Interviewer: The target is the probable Fe(2+)-trafficking protein from Salmonella paratyphi B: MSRTIFCTYLQRDAEGQDFQLYPGELGKRIYNEISKDAWAQWQHKQTMLINEKKLNMMNAEHRKLLEQEMVSFLFEGKDVHIEGYTPEDKK

The starting antibody Fv, numbered sequentially along its heavy (HC) and light (LC) chains, is: VH: QVQLQQSGPRLVRPSQTLSLTCAISGDSISSGRSRWSWIRQSPSRGLEWLGRTFVLSKVYNDYAVSVKSRITVNPDTSRNQFTLQLNSVTPEDTALYYCARTRISRKSLAFDYWGQGTLVTVSS VL: QSALTQPASVSGSPGQSITISCTGTSSDVEYQSYVSWYQQHPDKAPKVLLYDLKKRPSGVSSRFSGSKSGNTASLTISGLQAEDQADYHCSSRHSDELLVFGGGTKLTVL

Predicted structure:
């Protein structure tokens, strides 16, 4: 059956992930604090970031940048600025 | 500075709809970090969270069980404001109404900015 | 009745320390680390004093501190001053409701 967690991003109870999908201590935090819905929103933003900035997932610095953006998005509520998309974050 | 400015009528007749507006300056209604609530206060019930809205990839709403069947909270991104509509009011809905903001980075749902309050009286 | 119980009133003299309690049911114990406290002067909106149990926003005096024991969160005001006379509210997350408030406590400074 599905897990219910309090999702930090949504600030509500929501369905948690079935497994720890992201490795390490950050992955544990995501498993405990980030819902399926919030994770899907990050995955959409991640895809847009990779395409917009031409990121190479074989490049360690690009992976580190992406991880920093993930933490900012999921836990700090900072929207990712993407060319041609203007989020209504703090101006 | 973030400021929340409330407006709306102060007298509403029973069975009518209570409508209030909260205009936001210093922040955006569609900020990914912010969640926007209505809270009311009365001597008999104290502070009572009613509901909220926030805008991400879609509009999210959460409502207190006690008013869920009668409440609507809507964002208005073009005017940078959000509204409360509470249908079918009774004298028990007489209260001081506040809008307020919470931020995603805090684990508690702490309201760091509040509107000035609007005393709404429901009376015939 | 509120899911969070506060005393209706407390009083103290200038310079004393006082404590205001906020007690939940045993099912709320996990959420006691997420308690927030508000100060409300007459005819004013509440102002957040503490969040996440004991964190102070910028501009809030260190005289205000938070703690918990079991199902009870506590707000302690040290060095009581006349301007501390106000209503005090606690709030917490709740598993069935998003957010609940305590009934409020009127602090009188004598």
């Amino acid at each position: 059956m599905s897990r219910t967690i309090f999702c930090t991003y949504l600030q509500r109870d929501a369905e948690g992930q079935d497994f720890q999908l992201y490795p390490g201590e950050l992955g544990k935090r995501i498993y405990n604090e980030i819902s399926k819905d919030a994770w899907a929103q990050w995955q959409h933003k991640q895809t847009m970031l990779i395409n917009e900035k031409k990121l190479n997932m074989m490049n360690a610095e690009h992976r580190k940048l992406l991880e920093q953006e993930m933490v900012s998005f999921l836990f700090e509520g900072k929207d990712v600025h993407i060319e041609g998309y203007t989020p209504e974050d703090k101006k | 500075q973030v400021q929340l400015q409330q407006s709306g009528p102060r007298l509403v007749r029973p069975s009518q709809t209570l409508s209030l507006t909260c205009a936001i300056s210093g922040d955006s209604i569609s900020s990914g970090r912010s969640r926007w609530s209505w809270i009311r206060q009365s001597p008999s019930r104290g502070l009572e969270w009613l509901g909220r809205t926030f805008v991400l990839s879609k509009v999210y709403n959460d409502y207190a069980v006690s008013v869920k069947s009668r409440i609507t909270v809507n964002p208005d991104t073009s005017r940078n404001q959000f509204t409360l509509q509470l249908n079918s009011v009774t004298p028990e809905d007489t209260a001081l109404y506040y809008c307020a903001r919470t931020r995603i980075s805090r684990k508690s749902l702490a309201f760091d900015y509040w509107g000035q309050g609007t005393l709404v009286t429901v009376s015939s | 009745q509120s899911a969070l119980t506060q005393p209706a009133s407390v009083s103290g003299s200038p310079g004393q320390s006082i404590t205001i309690s906020c007690t939940g049911t045993s099912s709320d114990v996990e959420y006691q680390s997420y308690v927030s406290w508000y100060q409300q002067h007459p005819d004013k909106a509440p102002k957040v004093l503490l969040y996440d149990l004991k964190k102070r926003p910028s501009g809030v005096s260190s005289r205000f501190s938070g703690s918990k024991s079991g199902n009870t969160a506590s707000l302690t005001i040290s060095g009581l001053q006349a301007e501390d006379q106000a209503d005090y509210h606690c709030s917490s997350r709740h598993s069935d409701e998003l957010l609940v408030f305590g009934g409020g406590t009127k602090l009188t400074v004598l």

Designer: Nothing here is measured in a lab; every structure and every effect is a computed prediction.

Interviewer: Is HC G32R an upgrade?

Designer: No, a predicted downgrade. HC Gly32, in CDR-H1, only grazes target Gly77. The arginine mutant cannot be placed reliably, so contacts don't explain the drop. The starting design remains the template.

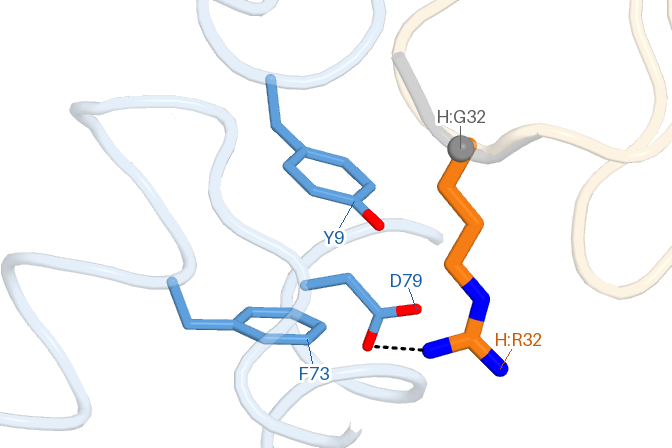
HC G32R near target Tyr9, Phe73 and Asp79, with the old residue overlaid in gray, the new one in orange and the target's residues in blue. These views use one predicted model apiece and draw its polar contacts as dashes; the text follows the consensus of the predictions, so the two can differ.

Interviewer: Choose one label for HC R106E: beneficial, detrimental or neutral.

Designer: Detrimental, by prediction. HC Arg106, in CDR-H3, hydrogen bonds through its backbone to target Gln11. Glutamate reverses the charge, but with no dependable pose for the mutant, the cause stays open.

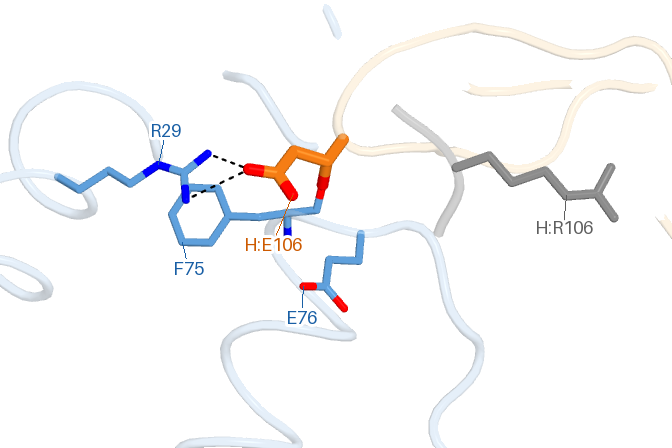
HC R106E, with the old binder overlaid on the new pose, beside target Arg29, Phe75 and Glu76.

Interviewer: Is HC I104R a gain, a loss or neutral for binding?

Designer: Neutral, as modelled. HC Ile104 in CDR-H3 rests against target Thr8, Tyr9 and Gly77. Arginine keeps the last two and adds hydrogen bonds to target Gln11 and the Phe73 backbone. Elsewhere, HC Arg33 gains a salt bridge to target Asp79, while HC Arg52 loses its bond to target Leu10. The changes seem to cancel, and the template keeps isoleucine.

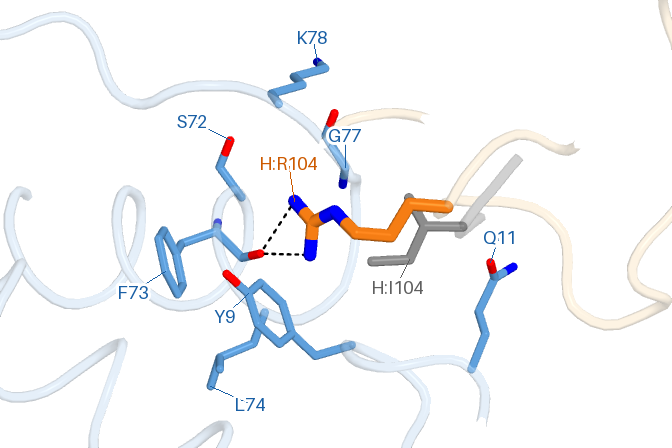
HC I104R among target residues including Tyr9, Gln11, Phe73 and Gly77.

Interviewer: Does the HC I104Y mutant hold the target more tightly?

Designer: Seemingly not; its predicted grip probably loosens. A rigid aromatic ring may fit less easily beside target Tyr9 and Gly77 than isoleucine or flexible arginine does, but the pose is too uncertain to confirm that.

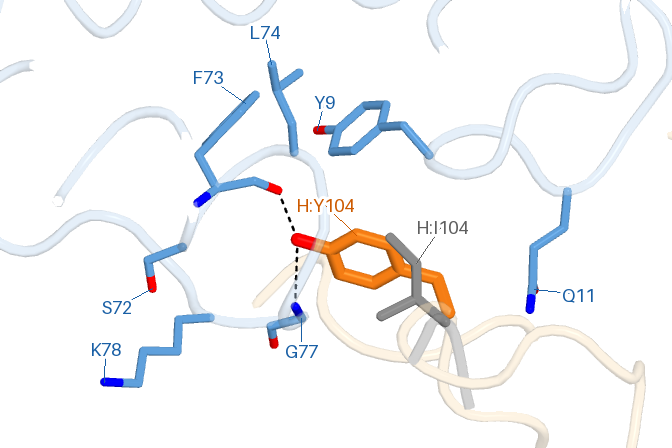
HC I104Y with target Tyr9, Gln11, Phe73 and Gly77 in view.

Interviewer: What consequence does HC S105D have for binding?

Designer: Essentially none is predicted. HC Ser105 in CDR-H3 just brushes target Phe75, whereas aspartate lies against target Glu76 and Gly77. The added contact may be offset by the acidic neighbour, and by HC Leu56 leaving target Tyr9. The template is unchanged.

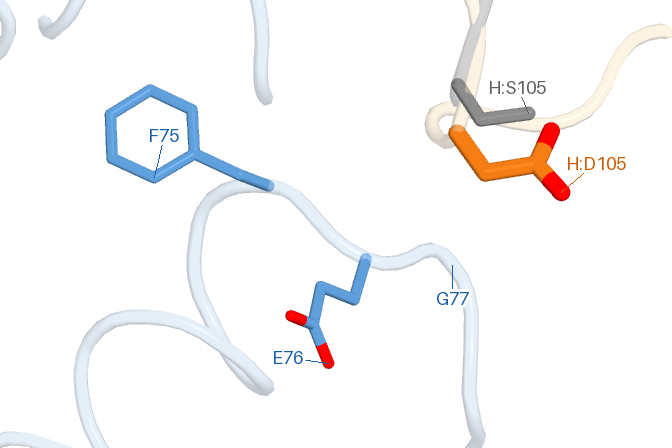
HC S105D beside target Phe75, Glu76 and Gly77.

Interviewer: Is HC S30T an upgrade?

Designer: Yes, a large predicted upgrade. HC Ser30 in CDR-H1 has no stable contact, but threonine bonds through its backbone to target His81. CDR-H2 also engages: HC Leu56 meets target Val80 and bonds to His81, and HC Ser57 bonds to target Gln41. Threonine's branched side chain may steady a loop shape that lets both loops reach the target. This mutant becomes the template.

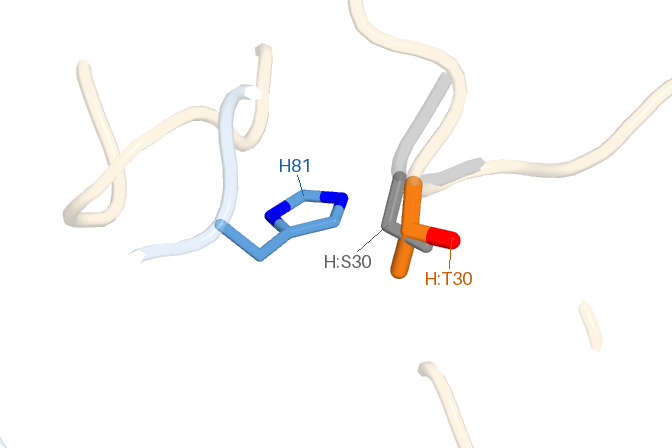
HC S30T, with the old binder overlaid on the new pose, next to target His81.

Interviewer: Is HC S105K beneficial, detrimental or neutral?

Designer: Strongly detrimental in the prediction. Serine only skims target Gln11 here, and lysine does little more, skimming Gln11 and Phe75. Meanwhile, HC Thr30 and HC Leu56 lose their bonds to target His81, and the leucine leaves target Val80. The cost seems to arise away from the substitution itself.

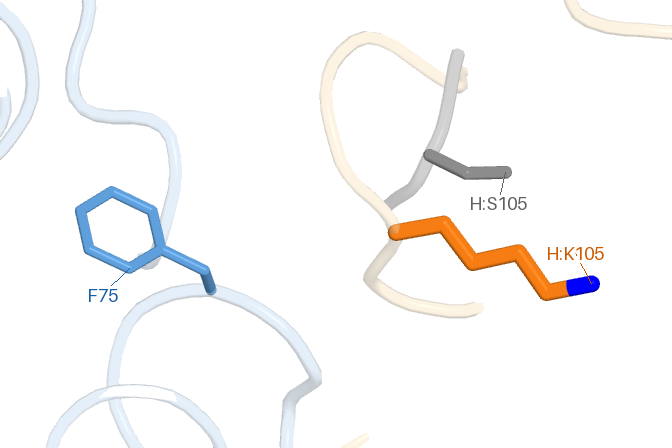
HC S105K beside target Phe75.

Interviewer: Label HC R106S as a gain, a loss or neutral.

Designer: A large computed loss. Arginine hardly reaches target Gln11 in this template, and serine makes a backbone hydrogen bond to it. However, HC Thr30 releases target His81, HC Arg52 releases target Leu10, and HC Leu56 leaves target Tyr9. Those losses apparently outweigh the local bond.

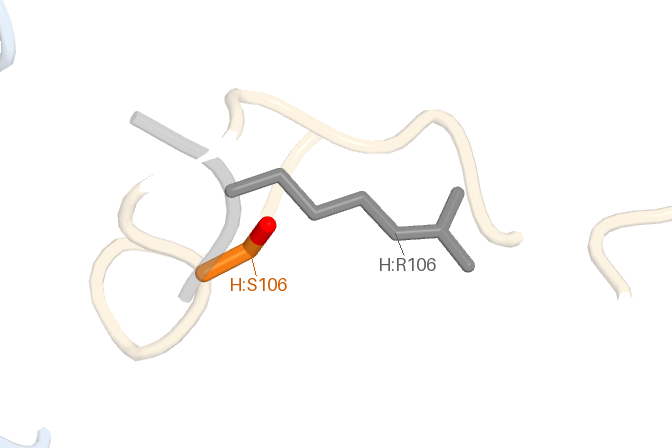
HC R106S, with no target residue close enough to be drawn.

Interviewer: Does HC L56N hold on more tightly?

Designer: Seemingly not; its modelled grip loosens greatly. Leucine sits against target Tyr9 and Val80, with its backbone bonded to His81. Asparagine instead hydrogen bonds to target Tyr9 and Gln41, the pose shifts, and HC Ser57 loses its bond to target Gln41 and its contact with Tyr85. Polar bonds look like a poor exchange for this hydrophobic contact.

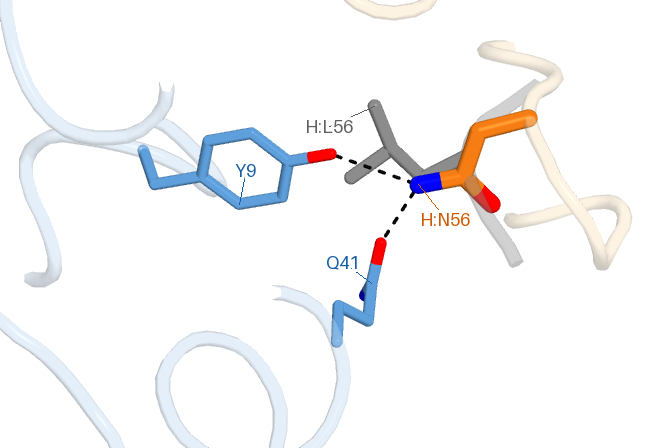
HC L56N, with the old binder overlaid on the new pose, near target Tyr9 and Gln41.

Interviewer: What does HC L56Y do to binding?

Designer: Binding is predicted to become much weaker. Tyrosine gives up leucine's partners and, in a shifted pose, lies against target His44, Lys45 and Phe73, hydrogen bonding to Lys45. HC Thr30 again loses target His81. The ring may be too large for leucine's place.

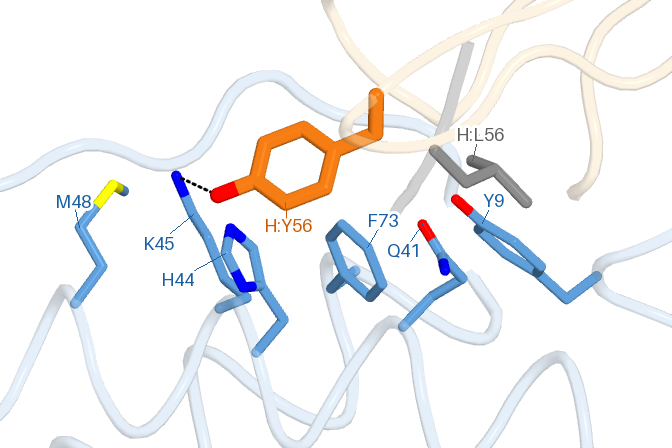
HC L56Y, with the old binder overlaid on the new pose, among target Tyr9, His44, Lys45 and Phe73.

Interviewer: Is HC L56I an upgrade?

Designer: No, a steep predicted downgrade. The pose moves again, leaving isoleucine against target Asp37 and Gln41, and HC Arg35 and HC Arg52 lose bonds to the target backbone. Isoleucine matches leucine in size and greasiness but branches closer to the main chain. Together, the three replacements suggest that this position needs leucine's particular shape.

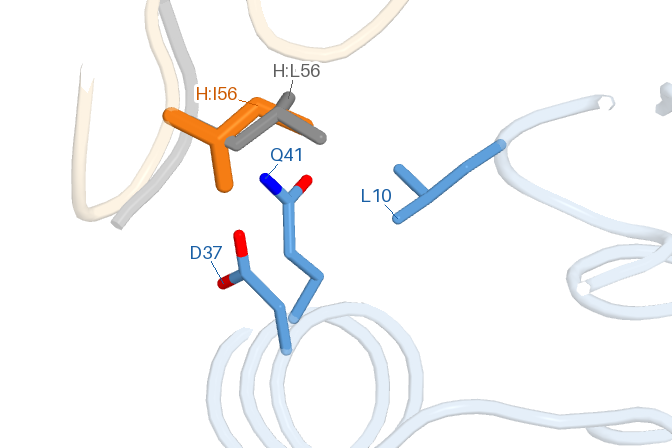
HC L56I, with the old binder overlaid on the new pose, near target Leu10, Asp37 and Gln41.

Interviewer: Choose one label for HC V55I, R103D and S105K together: beneficial, detrimental or neutral.

Designer: Beneficial, as computed. In CDR-H2, HC Val55 only grazes target Val80 and His81, while the longer isoleucine settles against His81. In CDR-H3, HC Asp103 lacks arginine's backbone bond to target Gln11, and HC Lys105 now lies against target Glu76, a plausible charge match. No single substitution can take the credit, and S105K alone fares badly in the earlier context. All three enter the template.

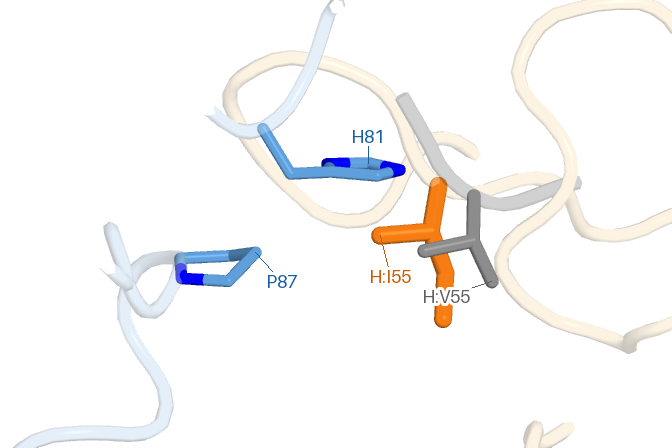
HC V55I beside target His81 and Pro87.

Interviewer: Is HC I55H a gain, a loss or neutral?

Designer: A large predicted loss. Histidine gives up isoleucine's contact with target His81 and scarcely reaches target Asp89. The bonds from HC Thr30 and HC Leu56 to His81 go too, as does the contact with target Val80. An aliphatic side chain here seems to support that whole patch better than a polar ring.

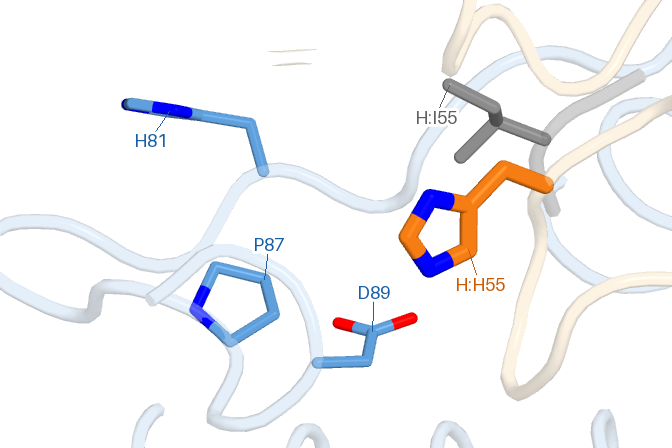
HC I55H with target His81, Pro87 and Asp89.

Interviewer: Does the LC R93V mutant hold the target more tightly?

Designer: Seemingly not; its computed grip loosens. Both arginine and valine at this CDR-L3 position touch target Phe6, but in the mutant HC Leu109 loses its own contact with that ring. The long arginine may help the two chains enclose it, though the contacts only hint at this.

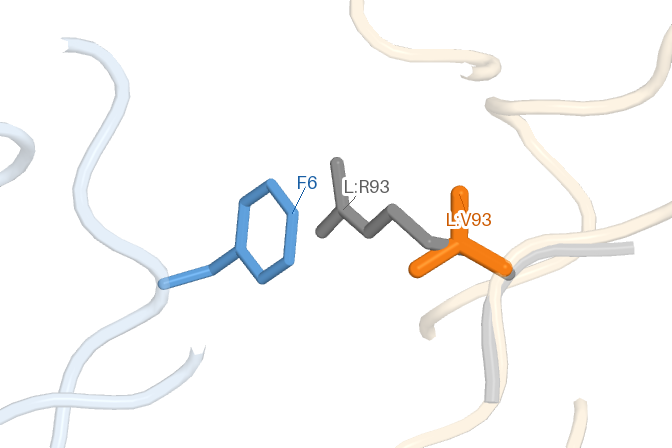
LC R93V beside target Phe6.

Interviewer: What consequence does HC R106S have in the current template?

Designer: Binding is expected to become stronger. Serine again replaces a glancing contact with a backbone bond to target Gln11, and HC Asp103 gains one too, although HC Ile104 stops pressing against target Thr8, Tyr9 and Gln11. This time HC Arg52 and HC Leu56 keep their hold on target Leu10 and Tyr9. The three intervening substitutions presumably change how the loop accommodates serine, which joins the template.

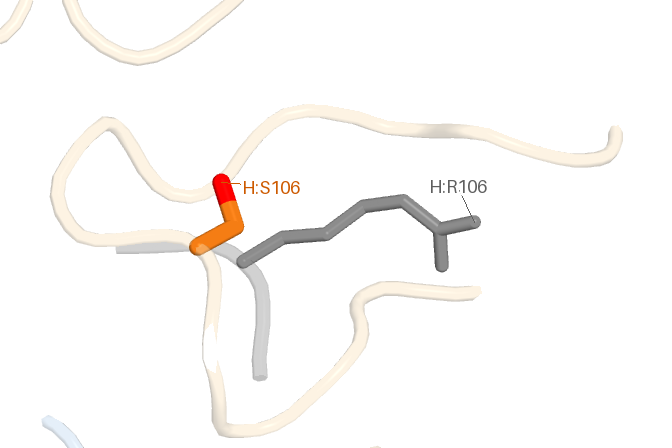
HC R106S in close-up, with no target residue near enough to appear.

Interviewer: Is HC Y60H an upgrade?

Designer: No, a predicted downgrade. HC Tyr60 in CDR-H2 leans on target Leu10 and hydrogen bonds to Asp37 and Gln41. Histidine trades all of that for a bond to target Arg12, which loses its bond from HC Asn61. The smaller ring probably cannot span the same partners, so tyrosine stays.

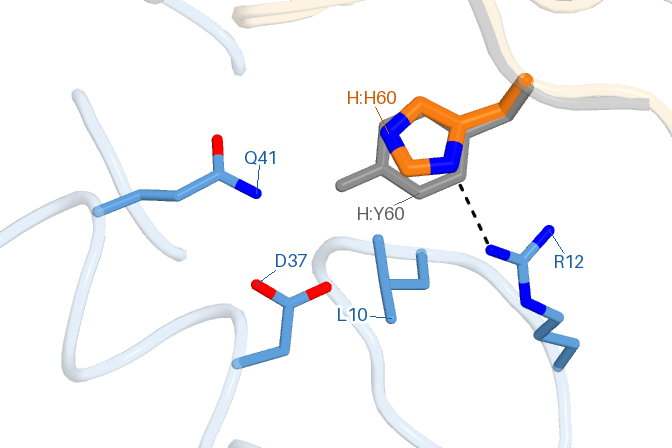
HC Y60H among target Leu10, Arg12, Asp37 and Gln41.

Interviewer: Which design comes out best overall?

Designer: The one carrying HC S30T, V55I, R103D, S105K and R106S. It ranks far above the start, with a confidently predicted interface: VH: QVQLQQSGPRLVRPSQTLSLTCAISGDSITSGRSRWSWIRQSPSRGLEWLGRTFILSKVYNDYAVSVKSRITVNPDTSRNQFTLQLNSVTPEDTALYYCARTDIKSKSLAFDYWGQGTLVTVSS VL: QSALTQPASVSGSPGQSITISCTGTSSDVEYQSYVSWYQQHPDKAPKVLLYDLKKRPSGVSSRFSGSKSGNTASLTISGLQAEDQADYHCSSRHSDELLVFGGGTKLTVL

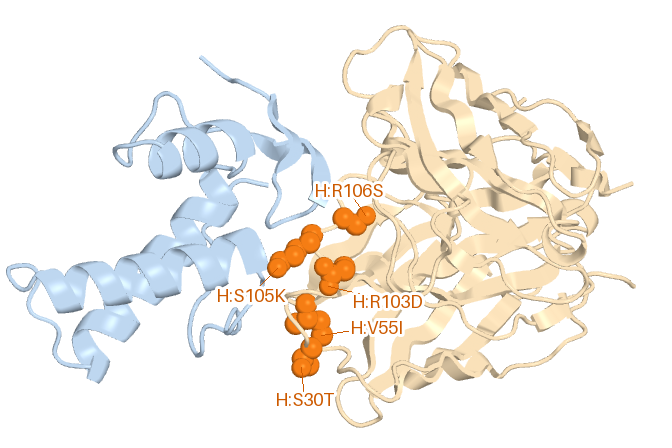
The whole final complex, with the target in pale blue, the binder in pale orange and the side chains that differ from the start as orange spheres.

Interviewer: So what does this target want from a binder?

Designer: The predictions favor hydrogen bonds along target Tyr9 to Arg12. HC Arg35 and HC Arg52 bond to that stretch's main chain, the CDR-H3 backbone at 103, 104 and 106 meets Gln11, and HC Asp62 forms a salt bridge with Arg12. Around this core, they favor leucine at HC 56 against target Tyr9 and Val80, tyrosine at HC 60 spanning target Leu10, Asp37 and Gln41, and arginine at LC 93 beside target Phe6.

They also favor threonine at HC 30 and an aliphatic residue at HC 55. Neither is among the final design's firm contacts, so their role may be to shape the loops. Lysine at HC 105 and serine at HC 106 are favored only alongside the other retained substitutions, so a CDR-H3 change needs judging afresh when its neighbours change.

They disfavor replacing HC Leu56, even with isoleucine, as well as histidine at HC 55 or 60, arginine at HC 32, glutamate at HC 106, valine at LC 93 and probably tyrosine at HC 104. In these predictions, a new local contact does not repay disturbing the CDR-H2 hold around target Val80.